A protein surface that mixes oily and charged side chains sets a binder two tasks at once: cover the nonpolar parts, and leave each charge with either water or a suitable partner. The site considered here, on an ImmA/IrrE family metallo-endopeptidase from Corynebacterium, posed that problem on a mostly helical surface.

Target sequence, possibly one domain of the protein: MTKSLHDLATLHHIHITWHTGGPKGAWLPSTRQISLRADMSDTQTLCTLAHELGHALQRHHACSDGKQERQADKWAANTLITIDEYAQAELLHDGHPGAIADELGVTRHLVEAWQSIYENQLTLRKAA

Starting minibinder, 73 residues long: MSEEERKKEIISVMRSDIEKVKEKLKKGEISPISKEALEKLLKKMEVLLEIAEKAKSPLGVFLIFIQVLRAFQ

Every structure and change in binding described here was predicted by computation, and none was confirmed by measurement. In each trial, a script made one mutation in the parent sequence, meaning the best design up to that point.

## Trial 1: L63F

With L63F, predicted binding dropped. Neither the original leucine nor the larger phenylalanine, in the binder's third helix, gave a reliable placement on the target, so contacts could not explain the difference. The starting design remained the parent sequence.

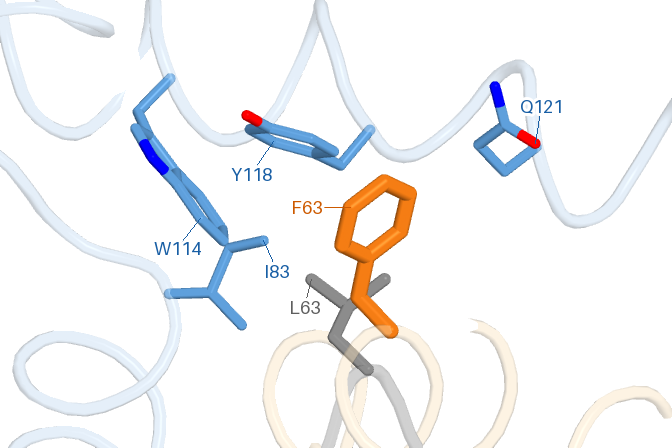
L63F near target Ile83, Trp114, Tyr118 and Gln121, with the old side chain gray, the new one orange and target residues blue. Throughout, dashed lines are the polar contacts of just the one model drawn; the text follows the consensus of the predictions, so the two can differ.

## Trial 2: I64Q

When the binder took on I64Q, the result was a large improvement in predicted binding. A previously uncertain placement became well defined, with Gln64 in helix 3 resting against target Ile83 and Ala87 and hydrogen bonding to Asp84. Glutamine probably suited this mixed patch because its carbons can pack while its amide donates a hydrogen bond, which an isoleucine side chain cannot do. The mutation was kept.

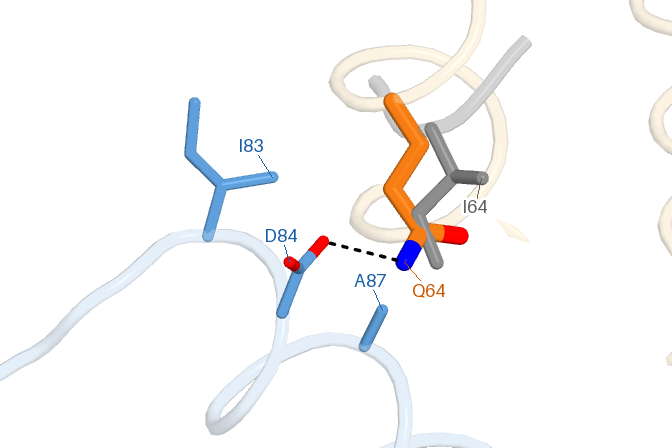
I64Q beside target Ile83, Asp84 and Ala87.

## Trial 3: E3I

E3I greatly enhanced modelled engagement and joined the parent sequence. Glu3, in the binder's first helix, had only grazed target Asp94, and Ile3 made no lasting contact at all.

Elsewhere, binder Val13 replaced Glu9 in packing against target Lys126, binder Leu59 met target Glu90, and binder Lys20 drew near the similarly charged target Arg125. Removing a negative charge near Asp94 may have eased repulsion and let the binder settle differently, though the contacts did not clearly account for so large a gain.

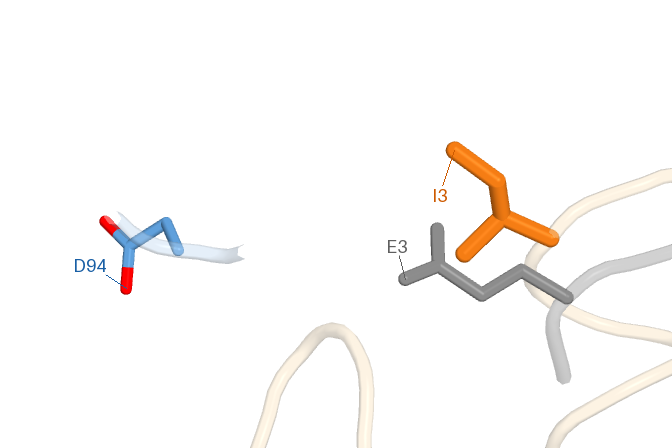
E3I shown with target Asp94.

## Trial 4: I51V

The computed effect of I51V on binding was unfavorable, and it was dropped. Both side chains, in binder helix 2, lay against target Leu91. Binder Arg6 gained a salt bridge to target Glu119, while binder Leu63 lost touch with target Ile117. Removing one carbon may have shifted the fit, but the local contact revealed no cause.

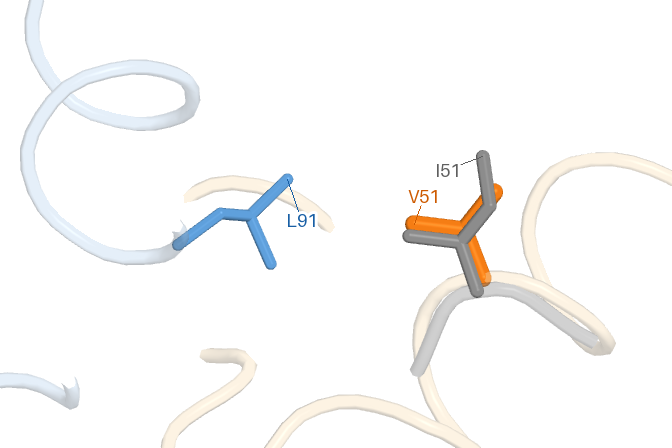
I51V next to target Leu91.

## Trial 5: I66L

Predicted engagement waned in the I66L variant, so the parent sequence stood. Ile66, in binder helix 3, had touched target Gln121 and Arg125, whereas leucine reached only Arg125.

Helix 1 contacts changed too. Binder Ile10 left target Tyr118 and binder Val13 left target Arg125 and Lys126, although binder Arg6 and Glu9 gained contacts with target Glu119 and Lys126, respectively. Since the two side chains are isomers, the loss probably came from shape.

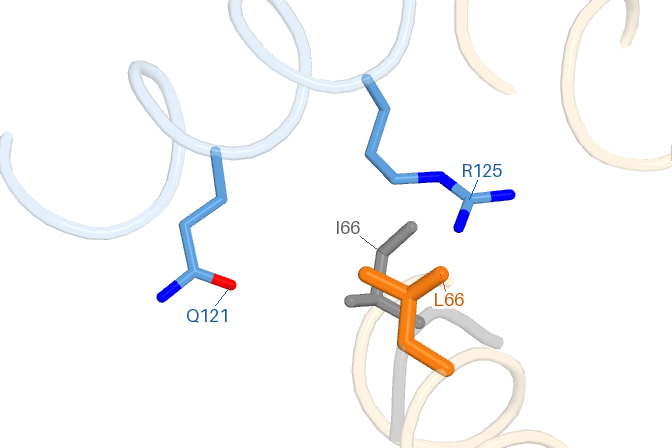
I66L with target Gln121 and Arg125.

## Trial 6: L63A

Once L63A was made, binding was predicted to be better, and the mutation was carried forward. Binder Leu63 had contacted target Ile83, Trp114, Ile117, Tyr118 and Gln121. Alanine kept Ile83, Trp114 and Tyr118 with just a methyl group.

Meanwhile, binder Arg6 formed salt bridges with target Glu90 and Glu119, and binder Lys20 moved away from target Arg125. Some packing was lost, between binder Ile10 and target Tyr118 and between binder Leu59 and target Glu90. The smaller residue may have let the binder sit where its charges paired better, consistent with the poorer showing of phenylalanine in the starting design.

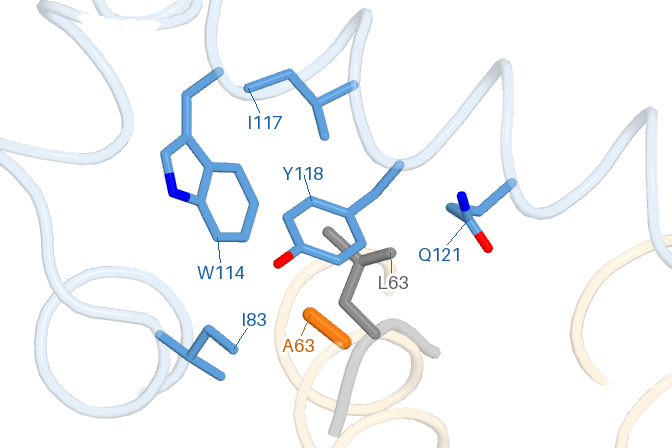
L63A among target Ile83, Trp114, Ile117, Tyr118 and Gln121.

## Trial 7: I66V

With I66V, binding held about steady in the model, and the parent sequence was unchanged. Binder Ile66 had leaned on target Arg125. Valine only brushed Arg125 and Gln121, but binder Phe62 picked up contact with that arginine. Valine and isoleucine both branch at the beta carbon, which might explain why valine was tolerated where leucine was not.

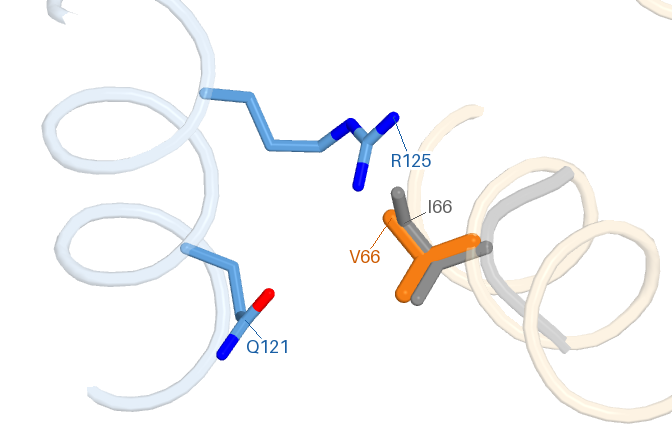
I66V with target Gln121 and Arg125.

## Trial 8: I51N

Giving the binder I51N led to a predicted loss of binding, and isoleucine stayed. Asparagine failed to maintain the contact with target Leu91, and binder Val61 lost its hold on that leucine too. The salt bridge from binder Arg6 to target Glu90 also disappeared. A short, polar amide was probably a poor cover for this nonpolar spot.

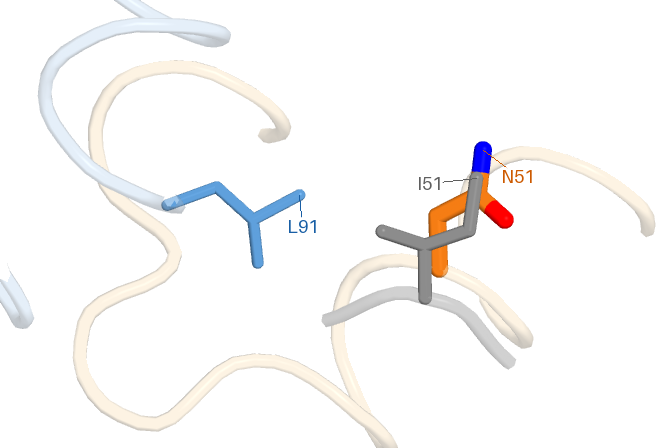
I51N shown with target Leu91.

## Trial 9: L59R

L59R severely impaired modelled engagement and was discarded. Leu59, at the start of binder helix 3, had nestled against target Gln115 and Tyr118 while its backbone hydrogen bonded to Glu90.

Arginine retained that bond and the Gln115 contact, and added packing and a salt bridge with Glu90. However, it gave up Tyr118, binder Arg6 lost its own bridge to Glu90, and binder Val13 left target Lys126. The new charge seemed to displace an existing salt bridge while sacrificing nonpolar packing.

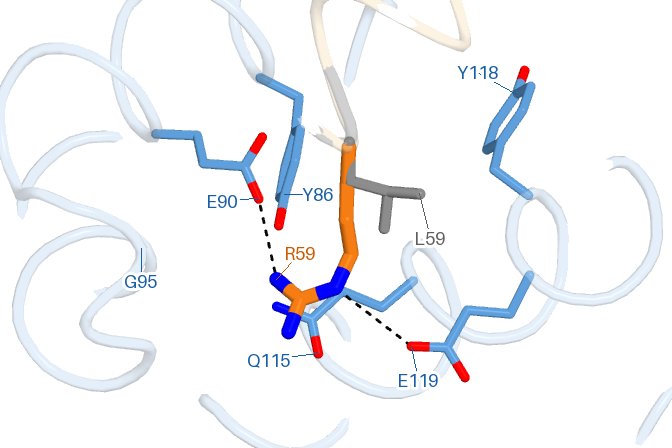
L59R amid target Tyr86, Glu90, Gln115, Tyr118 and Glu119.

## Trial 10: L59Q

The predicted effect of L59Q was strongly unfavorable, so leucine remained. Glutamine kept the backbone bond to target Glu90 and added another hydrogen bond to it, but no longer packed against target Gln115 or Tyr118. Binder Arg6 again lost Glu90. Together, the two replacements suggested that leucine's packing was worth more than an extra polar contact.

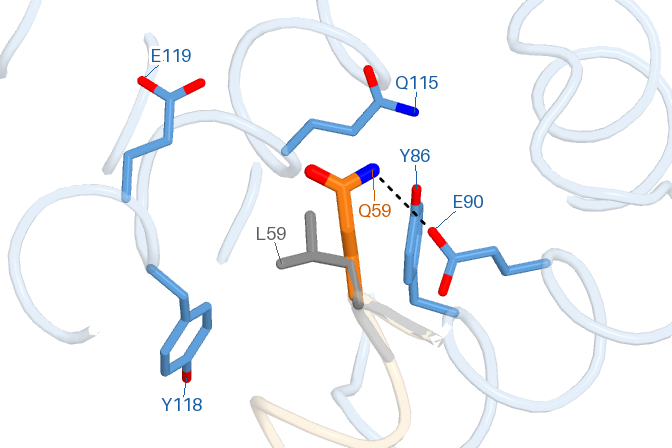
L59Q amid target Tyr86, Glu90, Gln115, Tyr118 and Glu119.

## Trial 11: F62R

Engagement by the F62R variant fell sharply in the model, and it was set aside. Phe62, in binder helix 3, had covered target Gln121 and Leu122, while arginine scarcely reached Leu122. Binder Arg6, Glu9 and Ile66 also lost interactions with target Glu90, Leu122 and Arg125, respectively. A flexible, charged chain was probably no substitute for a broad nonpolar ring.

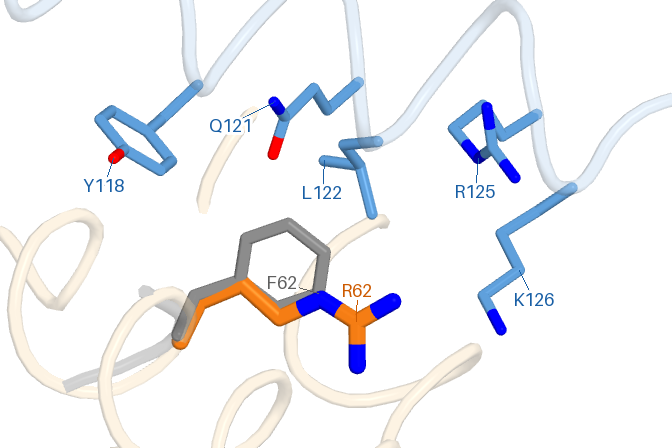
F62R near target Tyr118, Gln121, Leu122, Arg125 and Lys126.

## Trial 12: K56R

After K56R, predicted binding was comparable, and the parent sequence kept lysine. Both residues, in the binder loop before helix 3, rested against target Asp94. Exchanging one long, positive side chain for another apparently offered nothing new.

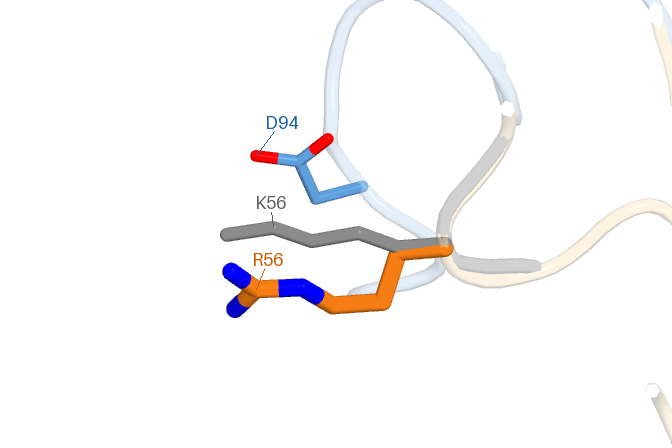
K56R beside target Asp94.

## Trial 13: P58R

With P58R, predicted binding dropped steeply, and proline was retained. Pro58, in the same binder loop, had only skimmed target Glu90, yet the arginine variant could not be placed reliably. Proline restricts the backbone, so its value may have lain in shaping the turn into helix 3.

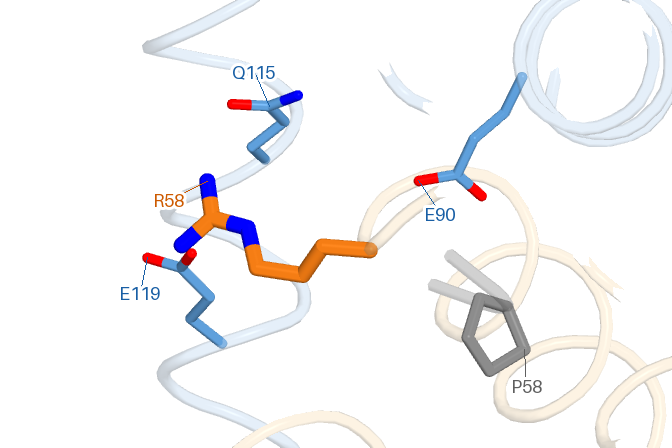
The P58R variant laid onto the parent sequence's pose, with target Glu90, Gln115 and Glu119.

## Trial 14: I51T

Introducing I51T produced essentially no change in predicted binding, and it was not adopted. Threonine only grazed target Leu91, where isoleucine had packed. Valine had preserved that packing and still fared worse, so neither contacts nor hydrophobicity explained the full pattern at this position.

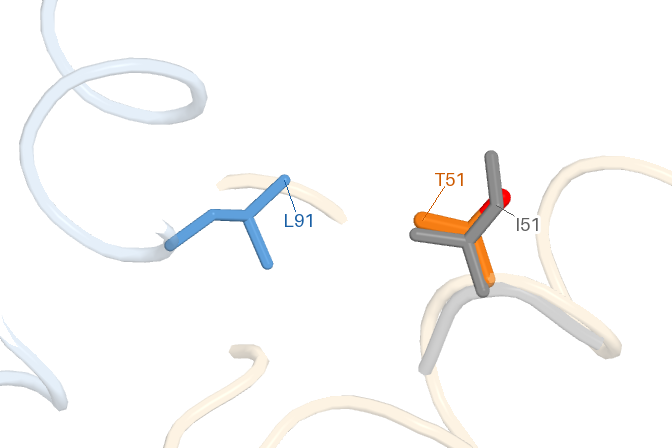
I51T next to target Leu91.

## Trial 15: F62V

F62V greatly impaired computed engagement and was rejected. Valine reduced the ring's packing against target Gln121 and Leu122 to a glancing touch on Leu122, and binder Arg6 lost its salt bridges to target Glu90 and Glu119. Taken with F62R, this suggested that the position needed phenylalanine's size and shape as well as its nonpolar character.

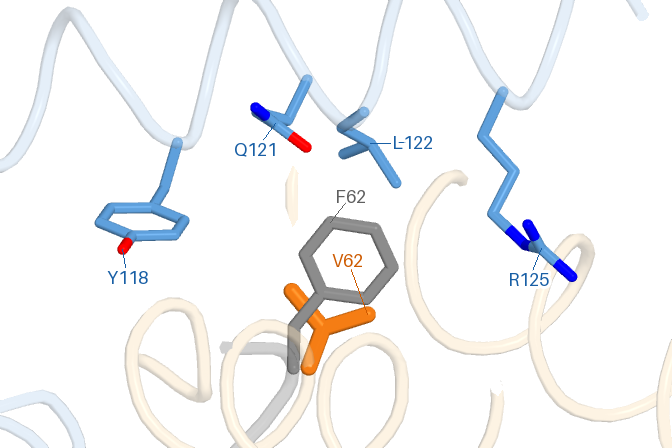
F62V near target Tyr118, Gln121, Leu122 and Arg125.

## Trial 16: D17F

The modelled effect of D17F was roughly neutral, leaving the parent sequence as it was. Asp17, in binder helix 1, had formed a salt bridge with target Arg125. Phenylalanine packed against that arginine instead, while binder Arg70 brought a like charge close to it. The gains and losses may have cancelled out.

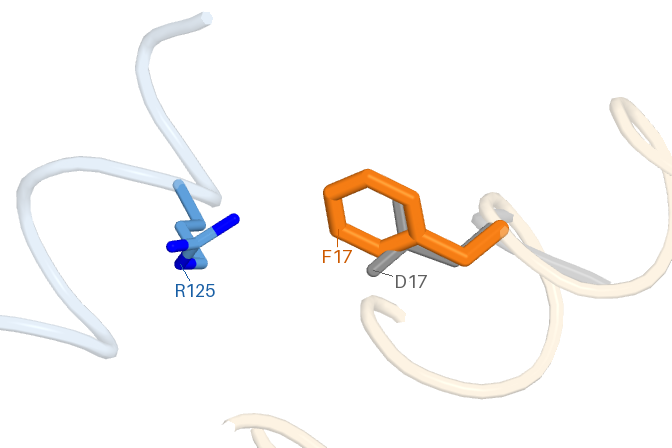
D17F beside target Arg125.

## Trial 17: G60Y

Predicted engagement weakened in the G60Y variant, so glycine stayed. Gly60, early in binder helix 3, had hydrogen bonded through its backbone to target Glu90. Tyrosine preserved the bond and spread across target Tyr86, Ala87, Glu90 and Leu91, while binder Phe62 reached target Tyr118.

In exchange, binder Val61 lost target Leu91, and binder Gln64 lost both its packing against target Ile83 and its hydrogen bond to Asp84. The ring probably wedged these neighbors away from their partners.

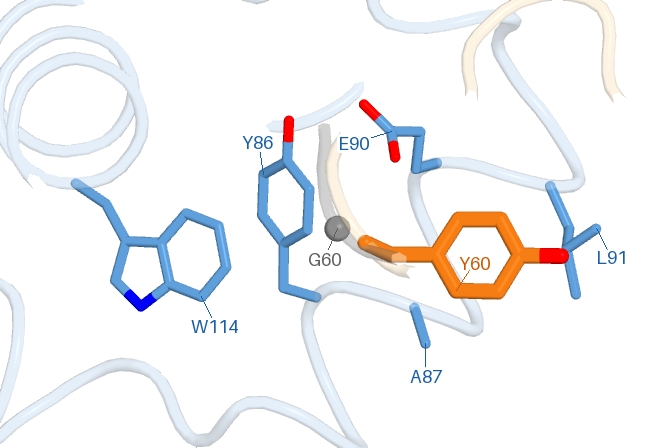
G60Y among target Tyr86, Ala87, Glu90, Leu91 and Trp114.

## Trial 18: D17Y

When D17Y was made, expected binding was comparable, and aspartate remained. Tyrosine traded the salt bridge with target Arg125 for packing and a hydrogen bond, and binder Arg70 again approached that positive charge. Arginine can pair with either acids or aromatic rings, and neither option appeared to have an advantage here.

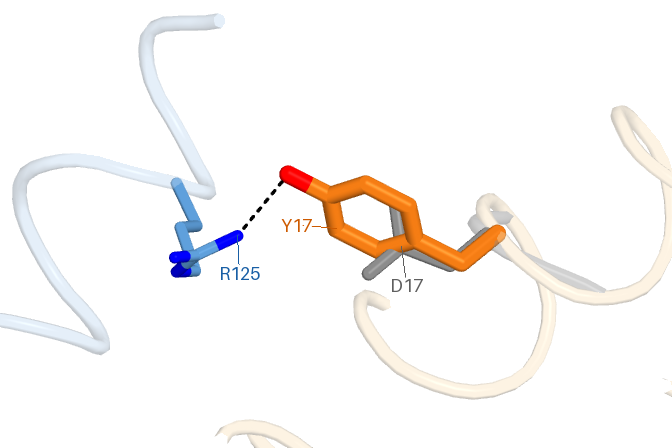
D17Y beside target Arg125.

## Trial 19: G60L

With G60L, modelled binding fell far below that of the parent sequence, and the mutation was dropped. Where glycine had offered its backbone to target Glu90, leucine left the binder without a dependable placement. As with tyrosine, the likely problem was too little room for a bulky side chain.

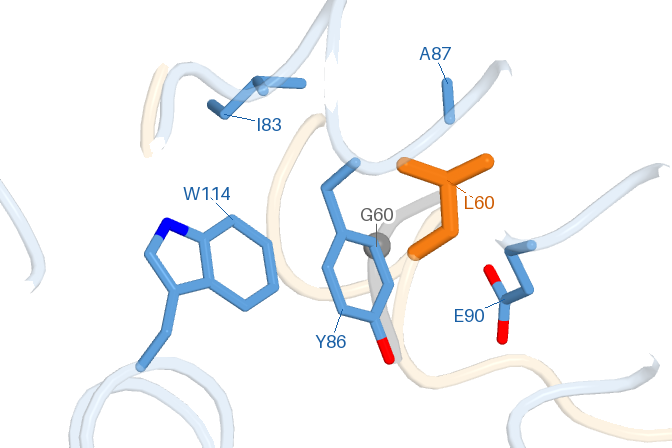
G60L with target Ile83, Tyr86, Ala87, Glu90 and Trp114.

## What this target wanted

The best design carried E3I+L63A+I64Q. It was predicted to bind far better than the starting design, with a confidently modelled interface.

Final sequence: MSIEERKKEIISVMRSDIEKVKEKLKKGEISPISKEALEKLLKKMEVLLEIAEKAKSPLGVFAQFIQVLRAFQ

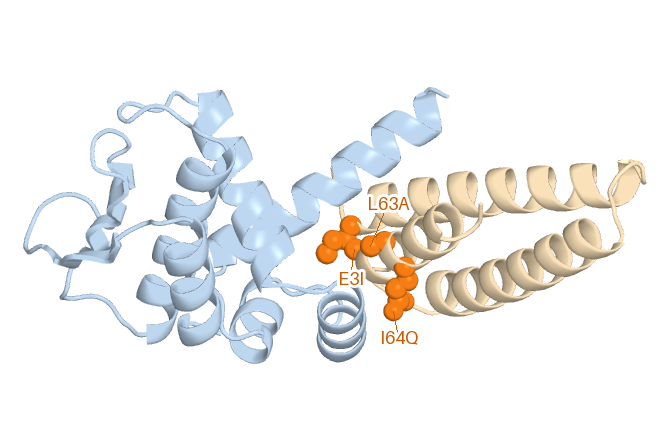
The final complex, with the target pale blue, the binder pale orange and the side chains of E3I+L63A+I64Q as orange spheres.

The predictions favored an interface built on binder helix 3, with bulk in specific places. Leu59 supplied nonpolar packing against target Gln115 and Tyr118, and Phe62 laid a large ring on target Gln121 and Leu122. Small residues were preferred at Gly60, whose backbone met target Glu90, and at Ala63, facing target Ile83, Trp114 and Tyr118. Gln64 combined packing with a hydrogen bond to target Asp84, and position 66 did best with a beta-branched side chain.

Around that core, the favored design had isoleucine in place of an acid at binder position 3, Arg6 bridging target Glu90 and Glu119, Ile51 against target Leu91, and Pro58 leading into helix 3. Binder position 17 accepted an acid or an aromatic ring, and position 56 either lysine or arginine.

The predictions argued against bulk at binder positions 60 and 63, polar replacements for Leu59, valine or asparagine at 51, leucine at 66, and removing Pro58 or Phe62. They also discouraged new side-chain bonds to target Glu90 that came at the expense of existing packing and the binder's Arg6 salt bridge.